Student: The target is a HypC/HybG/HupF family hydrogenase formation chaperone: MCLGIPMQIVEIDGDVGYVESGGVKRKVGLMLLDDVKVGDWVIVHAGFAIEKIKPEEALETLRLIAEGVKTLTLEAGTKSPDRGERS

The starting design is a 94-residue minibinder: SREDEEILRVLGILAEGVREGKSPSEVKKALAEMESSSDLVKEFKRVALGASDRVVRTLMEAGLIMYRAALKSPKKRRKLRRILRFMIDQAKNQ

Structure prediction before any mutation:
Amino acid sequence: MCLGIPMQIVEIDGDVGYVESGGVKRKVGLMLLDDVKVGDWVIVHAGFAIEKIKPEEALETLRLIAEGVKTLTLEAGTKSPDRGERS
Amino acid sequence: SREDEEILRVLGILAEGVREGKSPSEVKKALAEMESSSDLVKEFKRVALGASDRVVRTLMEAGLIMYRAALKSPKKRRKLRRILRFMIDQAKNQ
């Protein structure tokens, strides 16, 4: 199953932003979006933030992804790896 | 401006590559054959021509997105230099 992974903006410098996923920052272009702020959740494609999404939608998507990974890992006989969940 | 037209042409070549299923090599050839006068566009061409197939595929996808946005929005069209600069920098850091 292919799911888009929501990413959260953790730093903004003009038209450039940084998003975090799994404990790793990635540089993204912000030119397509208006009024982006640190803490906003976005969908990233080809290095650009293309859409803002609501925090509750982002967290629900991450929860579903985590449940899917846990299911697949348990079927393979190994424990689910820790993901870089925000805390 | 002439630079903006060249940037749009670059984005158009990338977008066409996606829509027509062209290989990275075919896209590189089209970029190399494109005449250019802007230093920024020349830099993009050098970086793209030296990039791996994976990087070129990413540039093609970005090009399609940005080409469509620029065609629909004068606001995005005014950002063409910044868009191409970002694509250059991203390709260099891969």
């Amino acid at each position: 199953m292919c799911l888009g992974i929501p990413m959260q903006i953790v730093e903004i410098d003009g038209d450039v932003g940084y998003v975090e996923s799994g404990g790793v920052k990635r540089k993204v272009g912000l030119m397509l979006l208006d009024d982006v702020k640190v803490g906003d959740w976005v969908i990233v494609h080809a290095g650009f933030a293309i859409e803002k999404i609501k925090p509750e939608e982002a967290l629900e998507t991450l929860r579903l992804i985590a449940e899917g990974v846990k299911t697949l890992t348990l079927e393979a006989g190994t424990k689910s790896p820790d993901r870089g969940e925000r805390s | 401006s002439r630079e903006d037209e060249e940037i749009l042409r670059v984005l158009g070549i990338l977008a066409e590559g996606v829509r027509e299923g062209k290989s990275p090599s075919e896209v590189k050839k089209a970029l190399a054959e494109m005449e250019s006068s802007s230093d920024l566009v020349k830099e993009f061409k050098r970086v793209a021509l030296g990039a791996s197939d994976r990087v070129v595929r990413t540039l093609m996808e970005a090009g399609l997105i940005m080409y469509r946005a620029a065609l629909k929005s004068p606001k995005k069209r005014r950002k063409l230099r910044r868009i191409l600069r970002f694509m250059i920098d991203q390709a260099k850091n891969q």

How does it sit on the target?

Tutor: Every structure and binding outcome here is computed, and none is measured. The binder presents helices 4 and 5. On helix 4, Ala62, Ile65 and Met66 cover the target's Leu32, His45 and Phe48. On helix 5, Lys76, Ile83, Phe86 and Met87 lie against a patch including target Met31, Leu32 and Phe48, while Lys75 and Arg82 form salt bridges.

Student: Binder Ala62 rests on target Phe48, and binder Ile83 on target Met31. What does Ala62 to Met with Ile83 to Glu do to affinity?

Tutor: It lowers predicted affinity sharply. No reliable binding arrangement emerges. Methionine may crowd Phe48, or glutamate may put a charge against nonpolar Met31, but this variant cannot separate them.

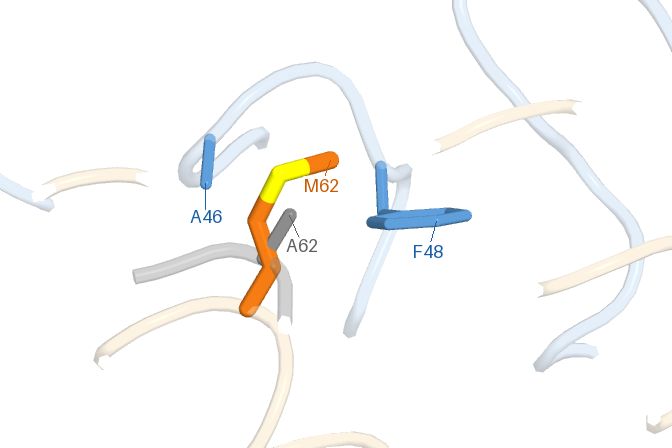
Ala62 to Met beside target Ala46 and Phe48, with the old side chain gray, the new one orange and target residues blue. Each close-up shows one of several predicted models, with close polar atoms joined by dashes; the description keeps to bonds found in a majority of the models.

Student: Ser36, in a binder loop, makes no lasting target contact. Would Ser36 to Pro be preferred over the running best?

Tutor: No, they are predicted to bind about equally, so the start stays. Proline also makes no consistent contact, which probably explains the tie.

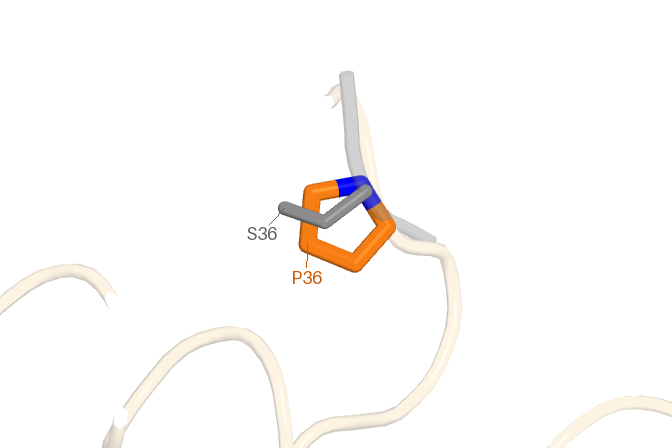
Ser36 to Pro, with no target residue near enough to draw.

Student: Binder Lys75 pairs with target Asp34. Is Lys75 to Leu, together with Ala62 to Leu over target Phe48, deleterious?

Tutor: Yes, severely so in the prediction. The binder cannot be placed with confidence. Leucine may be too bulky at 62, though the other mutation also removes a charge.

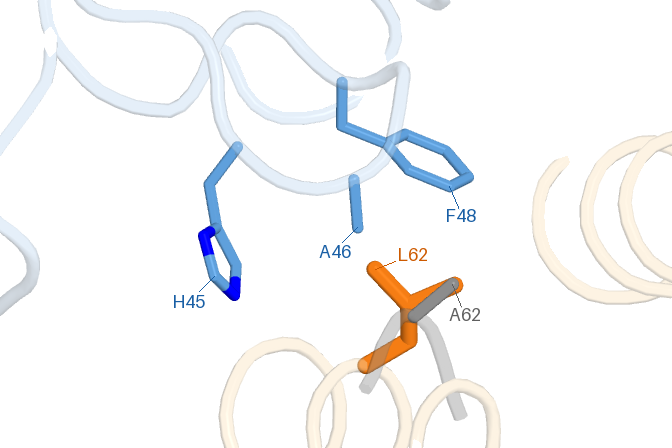
Ala62 to Leu beside target His45, Ala46 and Phe48.

Student: Binder Phe86 contacts target Val16, Lys27, Val28, Gly29, Met31 and Phe48, while Gln90, a turn along, grazes target Ala46 and Gly47. Any penalty from Phe86 to Trp with Gln90 to Glu?

Tutor: Yes, a large predicted penalty, and no dependable complex. Tryptophan might overfill the site, or glutamate might sit poorly near backbone carbonyls.

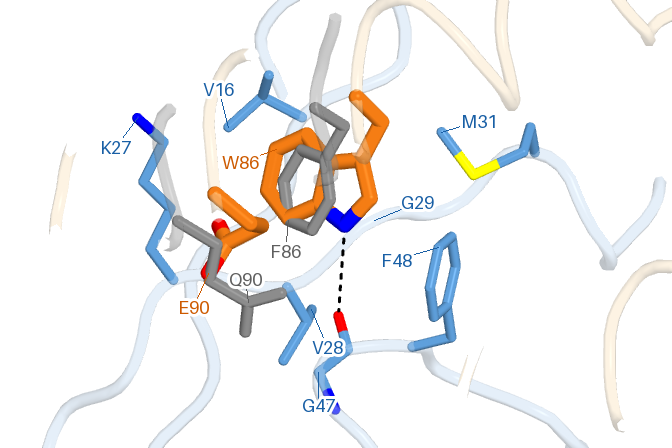
Phe86 to Trp and Gln90 to Glu beside target Val16, Lys27, Met31, Gly47 and Phe48.

Student: Glu61, on binder helix 4, brushes target His45 and Ala46. How would Glu61 to Lys, plus Lys75 to Leu at the bridge to target Asp34, change engagement?

Tutor: It weakens modelled engagement. Lys61 brushes only Ala46 and Leu75 has no stable contact, although binder Lys79 now leans on target Met31. Reversing the charge near His45 may hurt, but neither mutation is isolated.

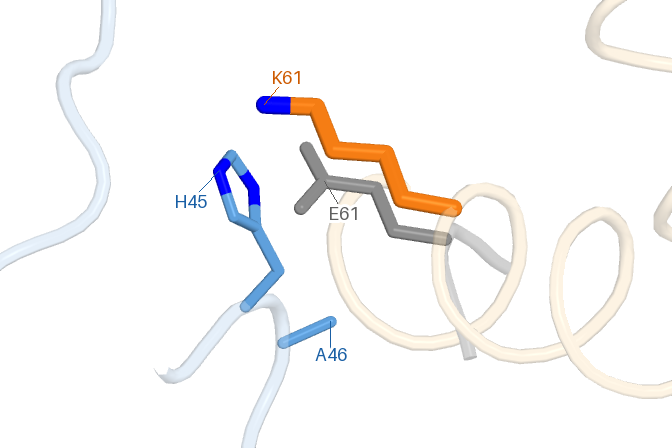
Glu61 to Lys beside target His45 and Ala46.

Student: What happens if we go with Glu61 to Asn, near target His45, and Phe86 to Leu, in that broad patch around target Val28?

Tutor: Predicted binding gets much weaker. The placement is too uncertain to read contacts from. Leucine probably fills less of the patch, and asparagine may contribute too.

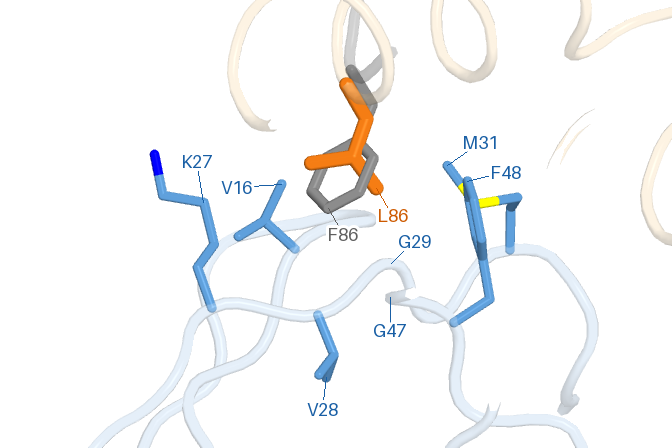
Phe86 to Leu beside target Val16, Val28, Met31 and Phe48.

Student: Lys79, on binder helix 5, only skims target Met31. What does Lys79 to Ile, with Glu61 to Lys near target His45, do to affinity?

Tutor: It lowers computed affinity. Ile79 settles against Met31, but binder Ile83 loses that contact, and Lys61 just grazes target Ala46. Both variants containing Lys61 fall behind, casting suspicion on it without proving the case.

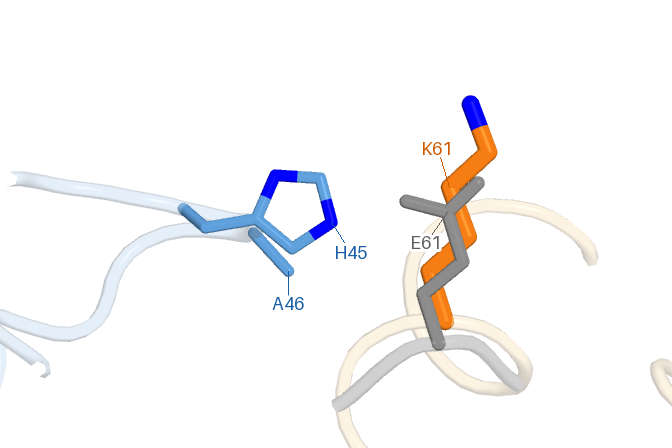
Glu61 to Lys near target His45 and Ala46.

Student: Binder Glu61 and Gln90 both lightly touch the target around Ala46. Would Glu61 to Ser with Gln90 to Thr be preferred?

Tutor: No, the running best is predicted to bind far better. The variant finds no convincing position. Shorter side chains may not reach the target, though such faint starting contacts hardly explain so large a drop.

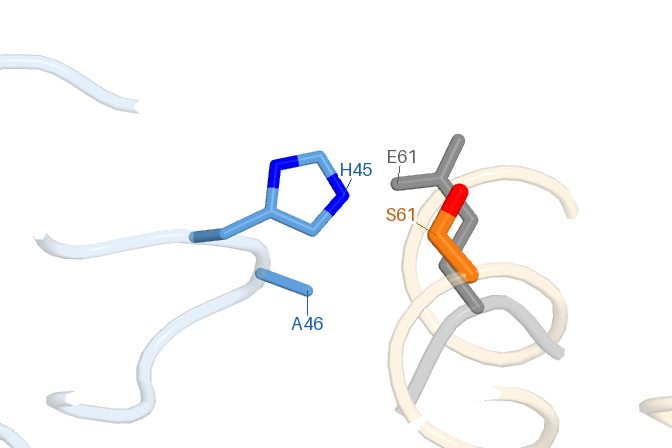
Glu61 to Ser beside target His45 and Ala46.

Student: Is Phe86 to Leu alone, at the patch around target Val28, deleterious?

Tutor: Yes, it is predicted to be. Leucine keeps only target Phe48, although binder Gln90 gains a hydrogen bond to the target's Gly47 backbone. The ring's breadth seems to matter. The drop is smaller than with Asn61 alongside, suggesting that mutation adds harm.

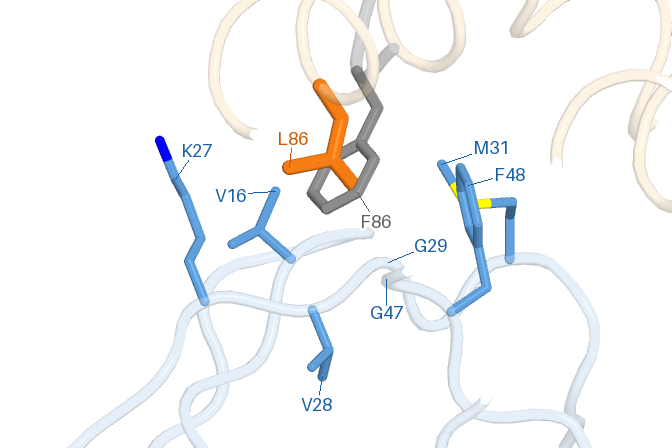
Phe86 to Leu among target Val16, Lys27, Val28, Gly29, Met31 and Phe48.

Student: Neither Ala15 on binder helix 1 nor Leu59 on helix 4 keeps contact with the target. Any penalty from Ala15 to Ser with Leu59 to Met?

Tutor: None; it's a predicted bonus, and this becomes the running best. Neither new residue holds a target contact, but binder Lys79 now rests on target Met31. The helices might shift subtly; the contacts reveal neither how nor which mutation helps.

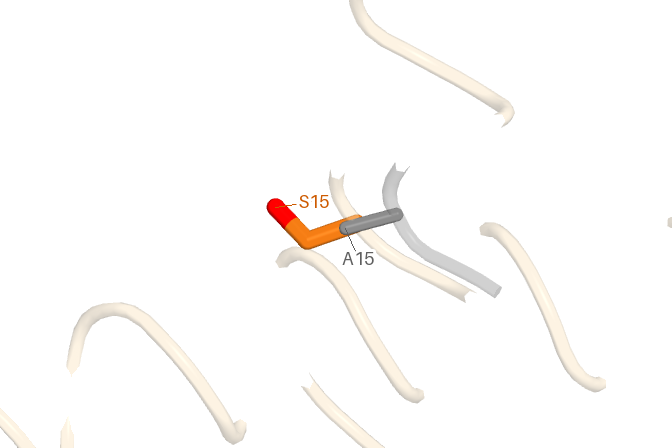
Ala15 to Ser, with no target residue near enough to draw.

Student: With those two carried forward, what happens if we go with Ala62 to Asp, against target Phe48?

Tutor: Predicted binding gets far weaker, with no trustworthy placement. Burying a charge against that ring is probably costly. Together with the methionine and leucine variants, this suggests a tight, nonpolar spot.

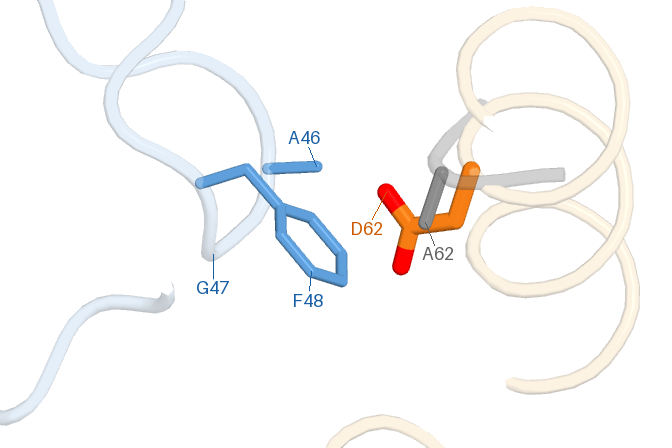
Ala62 to Asp beside target Ala46, Gly47 and Phe48.

Student: Binder Met66 lies against target Leu32 and Phe48. What does Met66 to His do to affinity?

Tutor: It raises predicted affinity, so His66 joins the running best. It touches the same residues. A flat, less flexible ring may fit them better, though the contacts alone don't explain the gain.

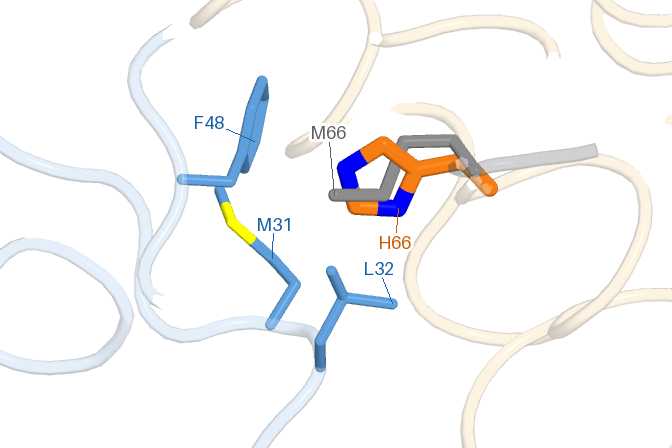
Met66 to His beside target Met31, Leu32 and Phe48.

Student: Binder Arg82 forms a salt bridge with target Asp15. Would Arg82 to Ser be preferred?

Tutor: No, expected binding is about the same, and arginine stays. Serine hydrogen-bonds to Asp15, which may compensate for the lost bridge.

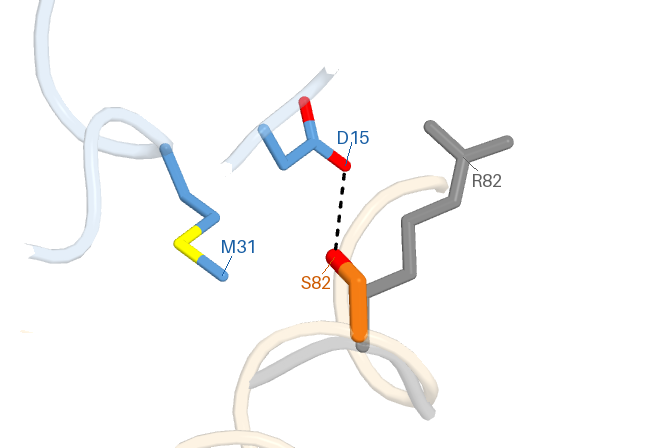
Arg82 to Ser beside target Asp15 and Met31.

Student: In the running best, Glu61 now presses against target His45 and hydrogen-bonds to it. Is Glu61 to Tyr, with Arg82 to Ile at the bridge to target Asp15, deleterious?

Tutor: Yes, predicted binding falls greatly. Tyr61 merely skims target His45 and Ala46, while Ile82 lies against target Asp15 and Met31. Two polar interactions disappear and a greasy side chain meets a carboxylate, so either mutation could be responsible.

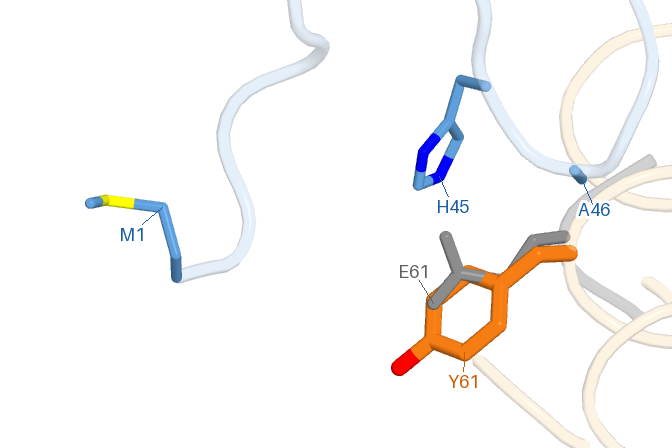
Glu61 to Tyr beside target Met1, His45 and Ala46.

Student: Any penalty from Phe86 to Gln, where the binder's ring spans the patch between target Val16 and Phe48?

Tutor: Yes, a heavy predicted one. The binder no longer docks convincingly. A polar amide is probably a poor substitute for a phenyl ring on this largely nonpolar surface.

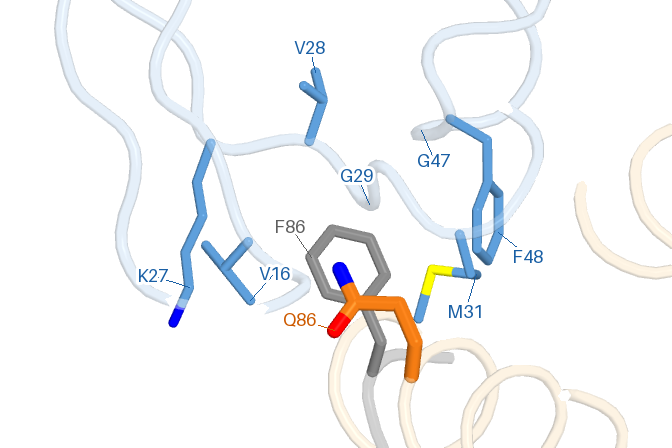
Phe86 to Gln beside target Val16, Val28, Met31 and Phe48.

Student: How would Lys75 to His, at the salt bridge with target Asp34, change engagement?

Tutor: It leaves modelled engagement roughly unchanged, so lysine stays. Histidine only brushes Asp34, suggesting that the bridge contributes little here.

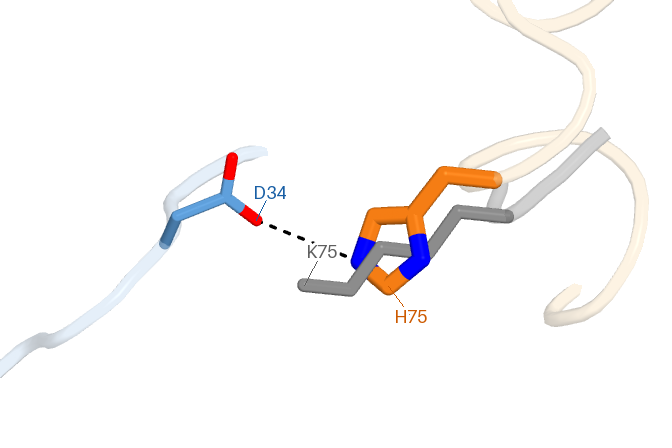
Lys75 to His beside target Asp34.

Student: Which design is best overall?

Tutor: The one carrying Ala15 to Ser, Leu59 to Met and Met66 to His: SREDEEILRVLGILSEGVREGKSPSEVKKALAEMESSSDLVKEFKRVALGASDRVVRTMMEAGLIHYRAALKSPKKRRKLRRILRFMIDQAKNQ

It is predicted to bind far better than the start, with a confidently modelled interface.

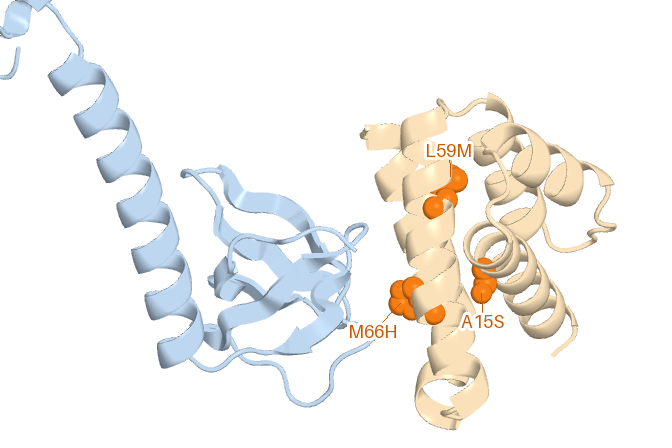
The final complex, with the target pale blue, the binder pale orange and side chains that differ from the start as orange spheres.

Student: What does this target want from a binder?

Tutor: The predictions favor close packing around the target's Met31, Leu32 and Phe48. On the binder, that means phenylalanine at 86, small nonpolar alanine at 62 and histidine over methionine at 66. Ile65, Lys76, Ile83 and Met87 complete that surface, while Ser15 and Met59 are favored as a pair without steady contact.

Around the rim, the favored design has Glu61 hydrogen-bonding to target His45, Gln90 to the target's Ala46 backbone, and Lys79 and Arg82 pairing with target Asp15. Serine at 82 or histidine at 75 is tolerated.

The predictions argue against leucine or glutamine at 86 and aspartate at 62. They also discourage bulk at 62, tryptophan at 86 and replacing Glu61 or Gln90, though that evidence comes from paired mutations.